# Editing a nanobody against ribosomal protein uL18

The target is the bacterial large ribosomal subunit protein uL18.

Target sequence: MNTKNLLNKKRISRKKRTRAKISGSSERPRLSIFRSTRFLYAQLIDDTRHKTLASATTRSLNVEEKKKKKTEQAKILGVVIAKKAVELGIKKIIIDRGSYRYHGRVKALTEGVRSEGLSI

Starting nanobody, numbered sequentially along the chain: QVQLQESGGGLVQPGGSLRLSCAASGFTDRALIESWVRQAPGKGLEVVSDIDNMDERPYYADSVRGRFTISRDNAKNTLYLQMNSLKPEDTAVYYCAKVVEDEDGDIHYYRGPGTQVTVSS

The predicted pose of the binder on its target:
Amino acid sequence: MNTKNLLNKKRISRKKRTRAKISGSSERPRLSIFRSTRFLYAQLIDDTRHKTLASATTRSLNVEEKKKKKTEQAKILGVVIAKKAVELGIKKIIIDRGSYRYHGRVKALTEGVRSEGLSI
Amino acid sequence: QVQLQESGGGLVQPGGSLRLSCAASGFTDRALIESWVRQAPGKGLEVVSDIDNMDERPYYADSVRGRFTISRDNAKNTLYLQMNSLKPEDTAVYYCAKVVEDEDGDIHYYRGPGTQVTVSS
């Protein structure tokens, strides 16, 4: 097996394993993130039932919160969605960063979730 | 059942133009935002442009401002992206996305399967 074929096999295997890890349940839902040009959207999804358990968006923040930096708004969003999770009895979530890198707004959102005591 | 379907991708030379379409069907909830996002090879998702239902104004990423134009035909329930002055760095899979709010105030995110755009000489 030549080096190119081996590298392709490893890359494909890593991708499959990553997707398998990103499947939410009612006890550990998947936190899905979408970014628009101005806003961040978050959903807690139970993939076994194809149902959104809770959602939140920085679009709904009040005027004072919207004046803050985008990373601070993302942290507030993390707090909001985590509080909704706690109200539903959820203790653990899976963060689905998808194609977003772990820094900037995605990192701040995650920090907000952790600040409310949810296990990731 | 809701569907988003992109079309209009293809191979084009640098400096060329393409127009992407996204047909939406089955949506009954209030749209908050309609968006084009893209993913270049080996890169993360990047928002390209969207129309916000709040003010129905178009918004653009800095990387495409002045070259791309987002528009919507409400009669055809179709979102468009006119892409002019294409560059090799515009090569990506382009996705149409829609965020809606249901009767209970919950937010739902939908994305189509994508259409490939390749800018190469």

Every structure and binding outcome described here is computed, not measured.

## Trial 1: M54D + G105E

With M54D + G105E, predicted affinity decreases sharply from that of the starting design, which remains the baseline. Binder M54, in CDR2, rests against target R59, while G105, in CDR3, only grazes target S55. The variant cannot be placed reliably on the target. Aspartate may be too short to replace methionine's packing, or the loop may need glycine's flexibility, but the paired edits cannot be judged separately.

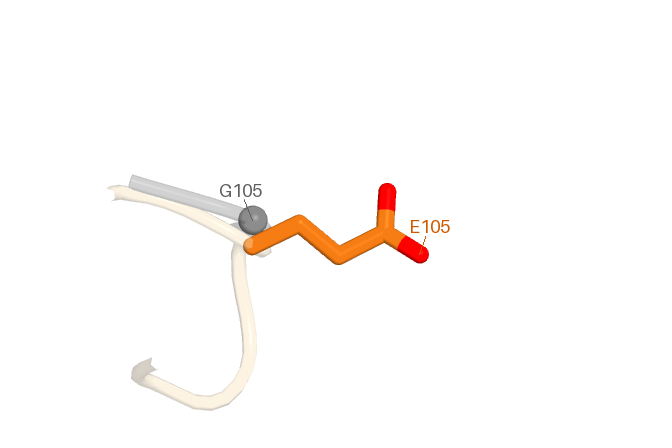
G105E laid onto the baseline pose, with the old side chain gray and the new one orange; target residues, blue in close-ups, are too distant to appear here. Dashes in these pictures mark polar contacts in a single prediction; a bond that most other predictions lack is treated as absent in the text.

## Trial 2: D50T + A97W

D50T + A97W reduces predicted binding and is set aside. In the baseline, D50 of CDR2 sits against target T37 and hydrogen-bonds to both its side chain and its backbone. A97 of CDR3 touches target F34. No dependable complex emerges for the variant. Plausibly, threonine cannot reproduce the carboxylate's hydrogen bonds, or tryptophan crowds a space suited to alanine.

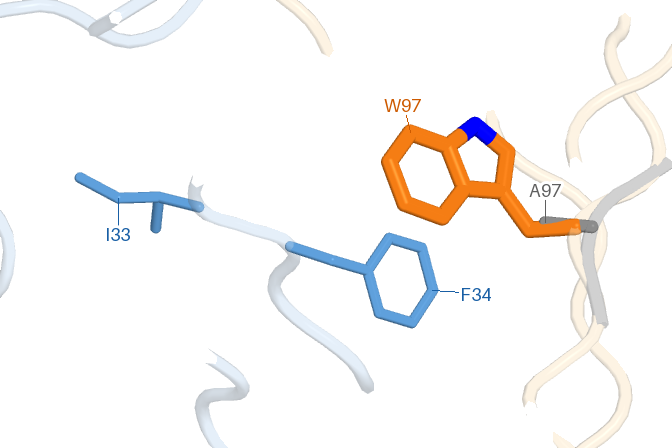
A97W superimposed on the baseline pose, near target I33 and F34.

## Trial 3: D106L

D106L improves predicted binding and becomes the baseline. The aspartate in CDR3 only brushes target S55, whereas leucine settles against target A54. Trading a little-used charge for a nonpolar contact probably helps, since leucine is much easier to remove from water. The gain comes despite the loss of a hydrogen bond between binder Y59 and target R38.

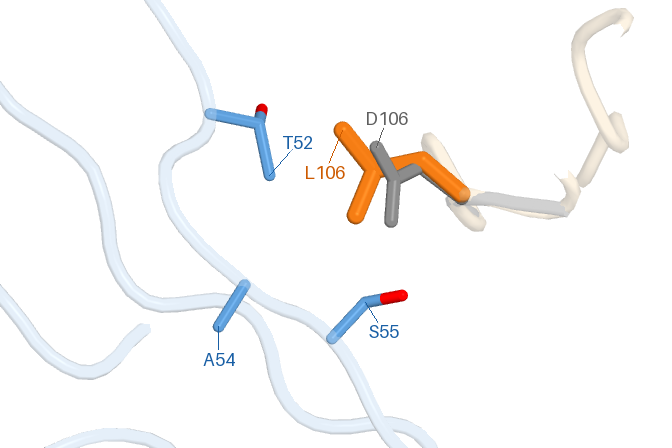
D106L beside target T52, A54 and S55.

## Trial 4: I107T + Y109L

The I107T + Y109L variant is expected to be a much weaker binder and is dropped. Both positions lie in CDR3. In the baseline, the backbone of I107 hydrogen-bonds to target Q43 and S55. Binder Y109 lies across target S32, I33, F34 and Q43, with hydrogen bonds to S32, Q43 and the I33 backbone.

The variant's placement is uncertain. Leucine lacks tyrosine's ring and hydroxyl, and threonine is smaller and more polar than isoleucine, so either edit could loosen the loop's fit against the target's strands.

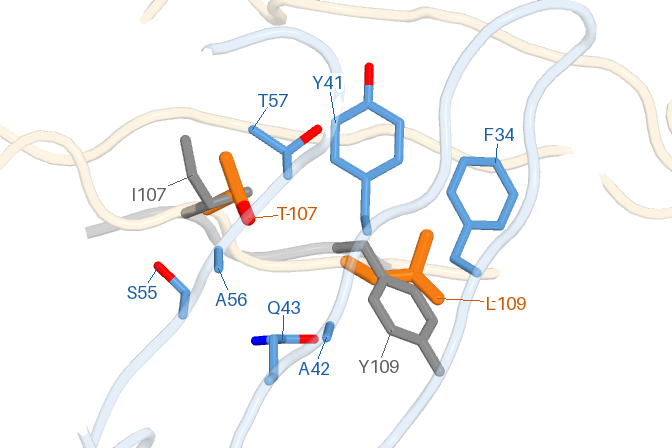
I107T + Y109L laid onto the baseline pose, among target residues including F34, Y41, Q43 and S55.

## Trial 5: N53D

Predicted binding is essentially unchanged by N53D, so the baseline keeps asparagine. At this CDR2 position, a hydrogen bond to target R59 becomes a salt bridge, but binder D52 loses its own salt bridge to that arginine. Hydrogen bonds also appear from the binder's L32 backbone to R59 and from its Y59 to target R38. The new acid seems to take over an existing pairing, with little net benefit.

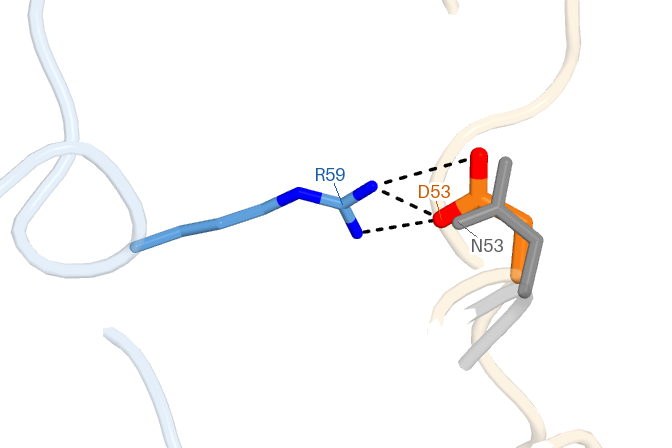
N53D next to target R59.

## Trial 6: L106G + Y109N

L106G + Y109N is predicted to destabilize the complex severely, and the baseline stands. Glycine removes the binder side chain that meets target A54, and asparagine removes the ring that covers target F34 and its neighbors. The resulting pose is too uncertain to read. As in trial 4, Y109 changes alongside another CDR3 residue, so its share of the loss is unknown, though both results suggest that this loop needs nonpolar surface.

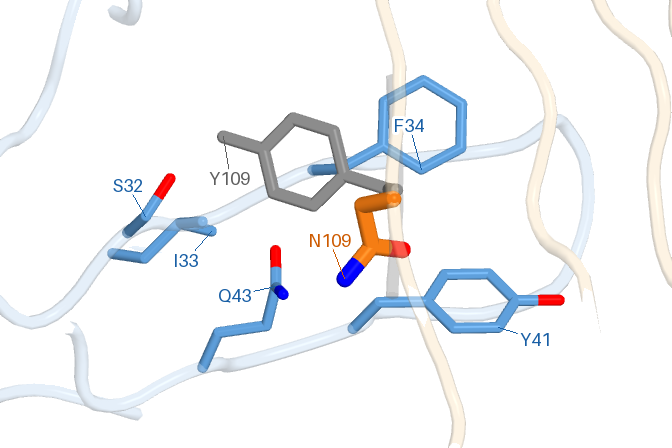
Y109N overlaid on the baseline pose, with target S32, I33, F34, Y41 and Q43.

## Trial 7: S35M

Predicted affinity increases greatly with S35M, which joins D106L in the baseline. Serine at this CDR1 position scarcely reaches target F34, while the longer methionine nestles against target S36. Binder V47 gains contact with target R35, and binder Y59 recovers its hydrogen bond to R38.

Some CDR3 contacts disappear: A97 leaves target F34, H108 loses a hydrogen bond to target T52, and the Y109 backbone loses one to target Q43. A likely reading is that flexible methionine fills an underpacked space, and that this outweighs the losses.

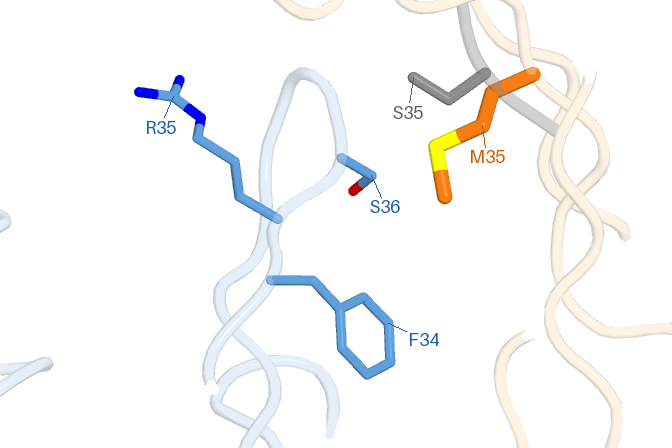
S35M alongside target F34, R35 and S36.

## Trial 8: D50Q

D50Q underperforms the baseline in silico by a wide margin and is not kept. Glutamine preserves aspartate's packing and hydrogen bonds with target T37, so the direct contacts do not explain the result. Nearby, however, binder I33 and M35 lose target S36, and binder V47 loses target R35, although M54 gains target F39. The longer side chain may hold on to T37 at the expense of the surrounding fit, and the missing charge may also matter.

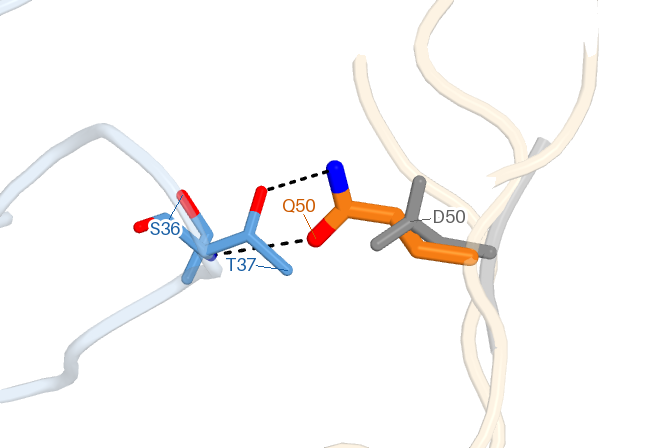
D50Q near target S36 and T37, with the baseline binder laid onto the new pose.

## Trial 9: D50T

On its own, D50T greatly reduces predicted binding, and D50 stays. No reliable pose shows what becomes of the hydrogen bonds to target T37. Since both glutamine and threonine fare poorly, the site appears to need aspartate's particular reach, its charge, or both. The milder loss in trial 2 is relative to a different baseline, so it does not show that A97W compensates.

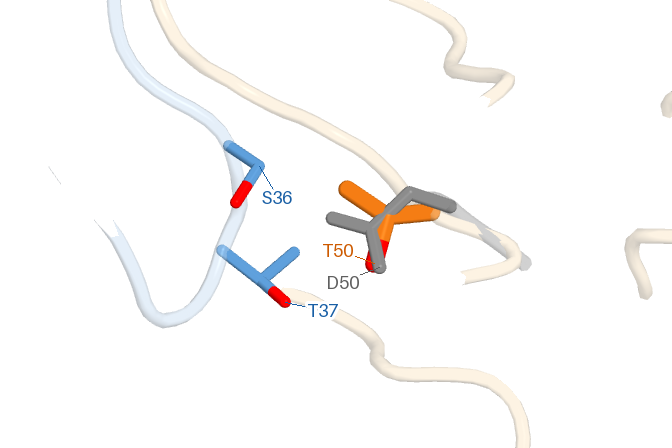
D50T placed on the baseline pose, beside target S36 and T37.

## Trial 10: I107A

I107A causes a large decrease in predicted affinity and is discarded. In the current baseline, this CDR3 isoleucine presses against target Y41, S55 and T57. Alanine retains the backbone hydrogen bonds to target Q43 and S55 but gives up that packing, and binder V99 also loses contact with Y41. Backbone bonding alone seems insufficient: the branched side chain probably completes a nonpolar cluster around the target tyrosine.

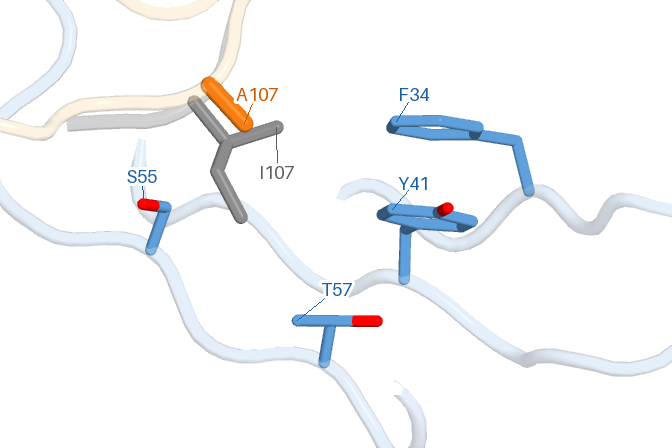
I107A with target F34, Y41, S55 and T57.

## Trial 11: I33D + M35S

The I33D + M35S variant is expected to be a weaker binder, so the baseline is retained. Binder I33, in CDR1, touches target S36 and Y41. Aspartate keeps the Y41 contact and adds a hydrogen bond to it, but neither D33 nor the restored S35 lies against S36. Binder V47 and M54 lose target R35 and R59, respectively, while the L32 backbone gains a hydrogen bond to R59. Given trial 7, removing methionine could account for the decline, leaving the effect of I33D unresolved.

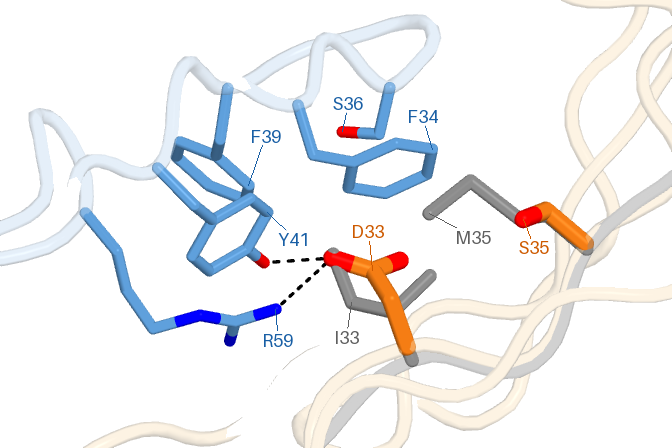
I33D + M35S near target F34, S36, Y41 and R59, with the baseline binder laid onto the new pose.

## Trial 12: Y59L

Y59L leaves predicted binding about the same and is not carried forward. Like tyrosine, leucine at this CDR2 position leans on target T37 and R38, but it cannot form the hydrogen bond to R38. Binder R57 also comes close to the like-charged R38. The tolerance suggests that packing matters more here than the hydroxyl does.

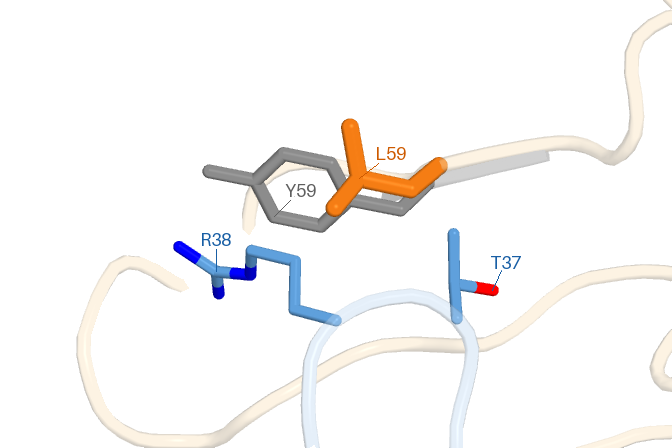
Y59L beside target T37 and R38.

## Trial 13: D52W

D52W is predicted to destabilize the complex strongly and is rejected. Binder D52, in CDR2, forms salt bridges with target R38 and R59. With tryptophan, no trustworthy arrangement is found. A bulky neutral ring cannot balance those positive charges and may also obstruct the arginines.

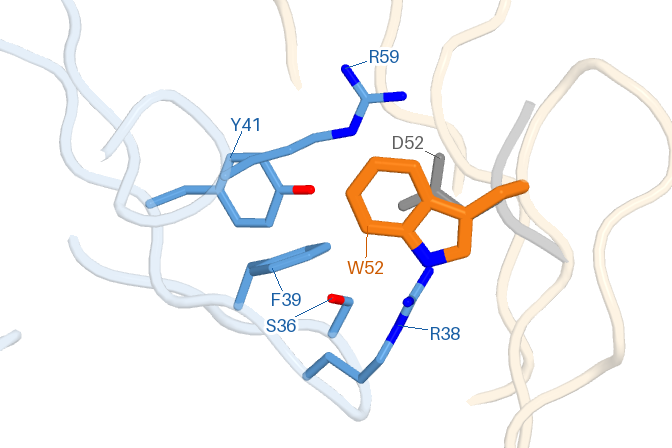
D52W laid onto the baseline pose, among target S36, R38, F39, Y41 and R59.

## Trial 14: I107S

I107S underperforms in silico, and the baseline keeps isoleucine. Serine, like alanine, maintains the backbone hydrogen bonds to target Q43 and S55 while losing the packing against Y41, S55 and T57. This again points to the value of a large nonpolar side chain. The penalty is smaller than with alanine, perhaps because binder V99 stays in contact with target Y41.

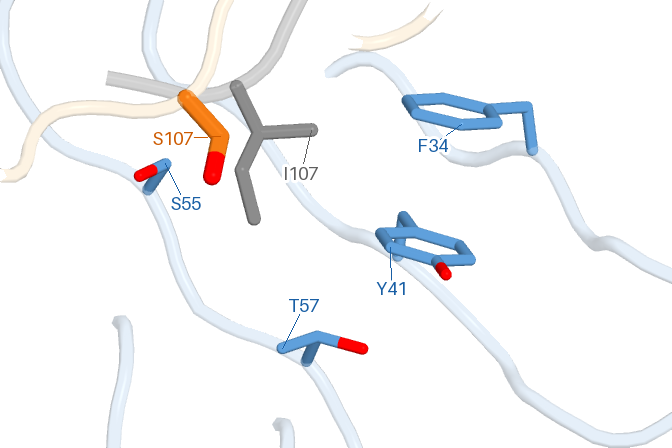
I107S with target F34, Y41, S55 and T57.

## Trial 15: I33D + M54E

With I33D + M54E, predicted affinity increases, and both edits enter the baseline. Binder D33 keeps isoleucine's contact with target S36, exchanges its Y41 packing for hydrogen bonds to S36 and Y41, and forms a salt bridge with target R59. Binder E54 lies along R59 as methionine does and adds its own salt bridge. The binder's L32 backbone also gains a hydrogen bond to R59.

Neither edit is tested alone, so the credit belongs to the pair. Unlike in trial 11, M35 is present and may help seat D33. Glutamate may preserve packing that the shorter aspartate of trial 1 cannot, although G105E confounds that comparison.

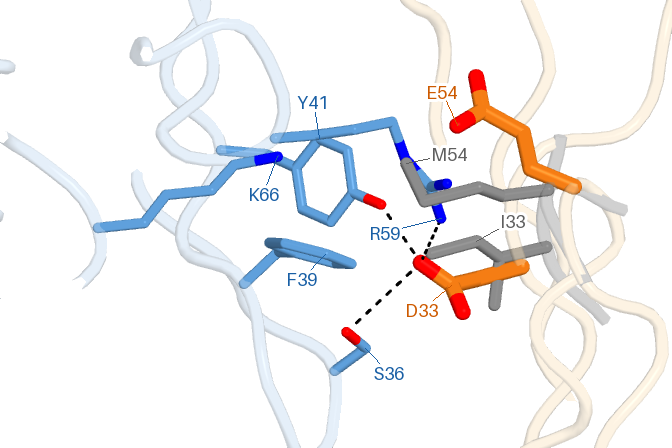
I33D + M54E among target S36, F39, Y41, R59 and K66.

## Trial 16: D33R

Predicted binding is greatly reduced by D33R, and the baseline holds. The edit removes the carboxylate that engages target S36, Y41 and R59, and the variant has no well-defined pose. Because the position accommodates both isoleucine and aspartate, the likely problems are arginine's length and its positive charge beside R59.

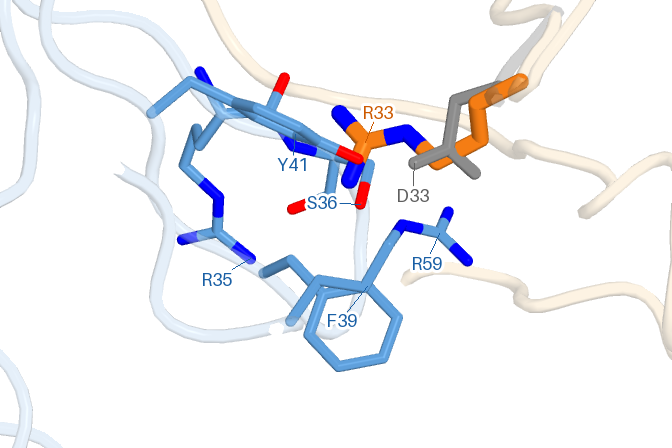
D33R superimposed on the baseline pose, near target R35, S36, F39, Y41 and R59.

## Trial 17: L32D + Y109W

L32D + Y109W is expected to give a far weaker binder and is not adopted. In CDR1, L32 rests on target R59 and hydrogen-bonds to it through the backbone, whereas D32 hardly meets it. In CDR3, Y109 contacts target F34, while W109 spreads over target S32, I33, F34, Y41, A42 and Q43.

The pose shifts as well. Binder M35 reaches target F34, framework L45 and E46 gain a backbone hydrogen bond and a salt bridge, respectively, with target R101, and binder D33 loses its packing against S36. Added contacts evidently need not mean a better predicted fit. The lost leucine, displacement by the larger ring, or both may be responsible.

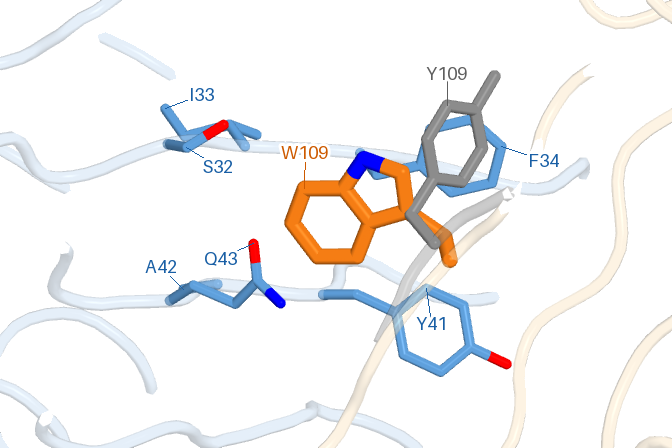
Y109W near target residues including F34, Y41 and Q43, with the baseline binder laid onto the new pose.

## The final design: I33D + S35M + M54E + D106L

The best design overall is the baseline from trial 15, which far outperforms the starting nanobody in silico and has a confidently predicted interface.

Final sequence: QVQLQESGGGLVQPGGSLRLSCAASGFTDRALDEMWVRQAPGKGLEVVSDIDNEDERPYYADSVRGRFTISRDNAKNTLYLQMNSLKPEDTAVYYCAKVVEDEDGLIHYYRGPGTQVTVSS

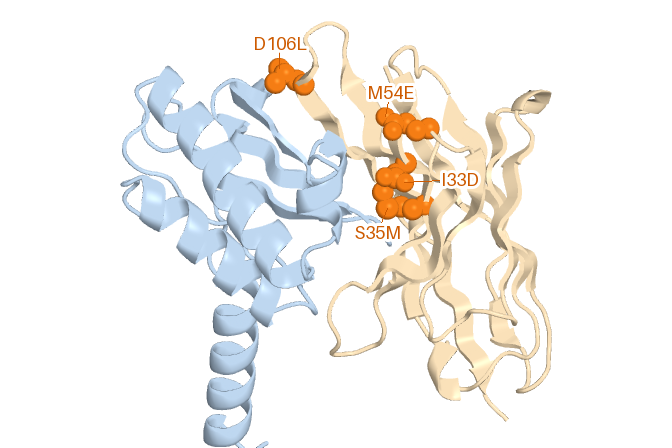
The final complex, with the target pale blue, the binder pale orange and the side chains from I33D + S35M + M54E + D106L as orange spheres.

## What uL18 wants from a binder

Around target R38 and R59, the predictions favor well-placed acids. Binder D52 pairs with both arginines, D33 and E54 with R59, and the untested D55 with R38. More negative charge is not automatically useful: N53D makes little difference, and the variant containing L32D fares poorly.

At the target's S36 and T37 loop, the predictions favor a close fit, with methionine at binder position 35 for packing and aspartate at 50 for hydrogen bonding. Binder position 59 accepts either tyrosine or leucine.

Along the target's strands, they favor sizable hydrophobic CDR3 side chains: leucine at 106 against T52 and A54, and isoleucine at 107 against Y41, S55 and T57. Binder V99 and Y109 cover target F34 and are sensible to keep, although V99 is untested and Y109 is only changed in pairs.

The edits to avoid, by these predictions, are those that put arginine at binder position 33, swap D52 for a bulky neutral residue, replace D50, or trim the nonpolar side chains of CDR3.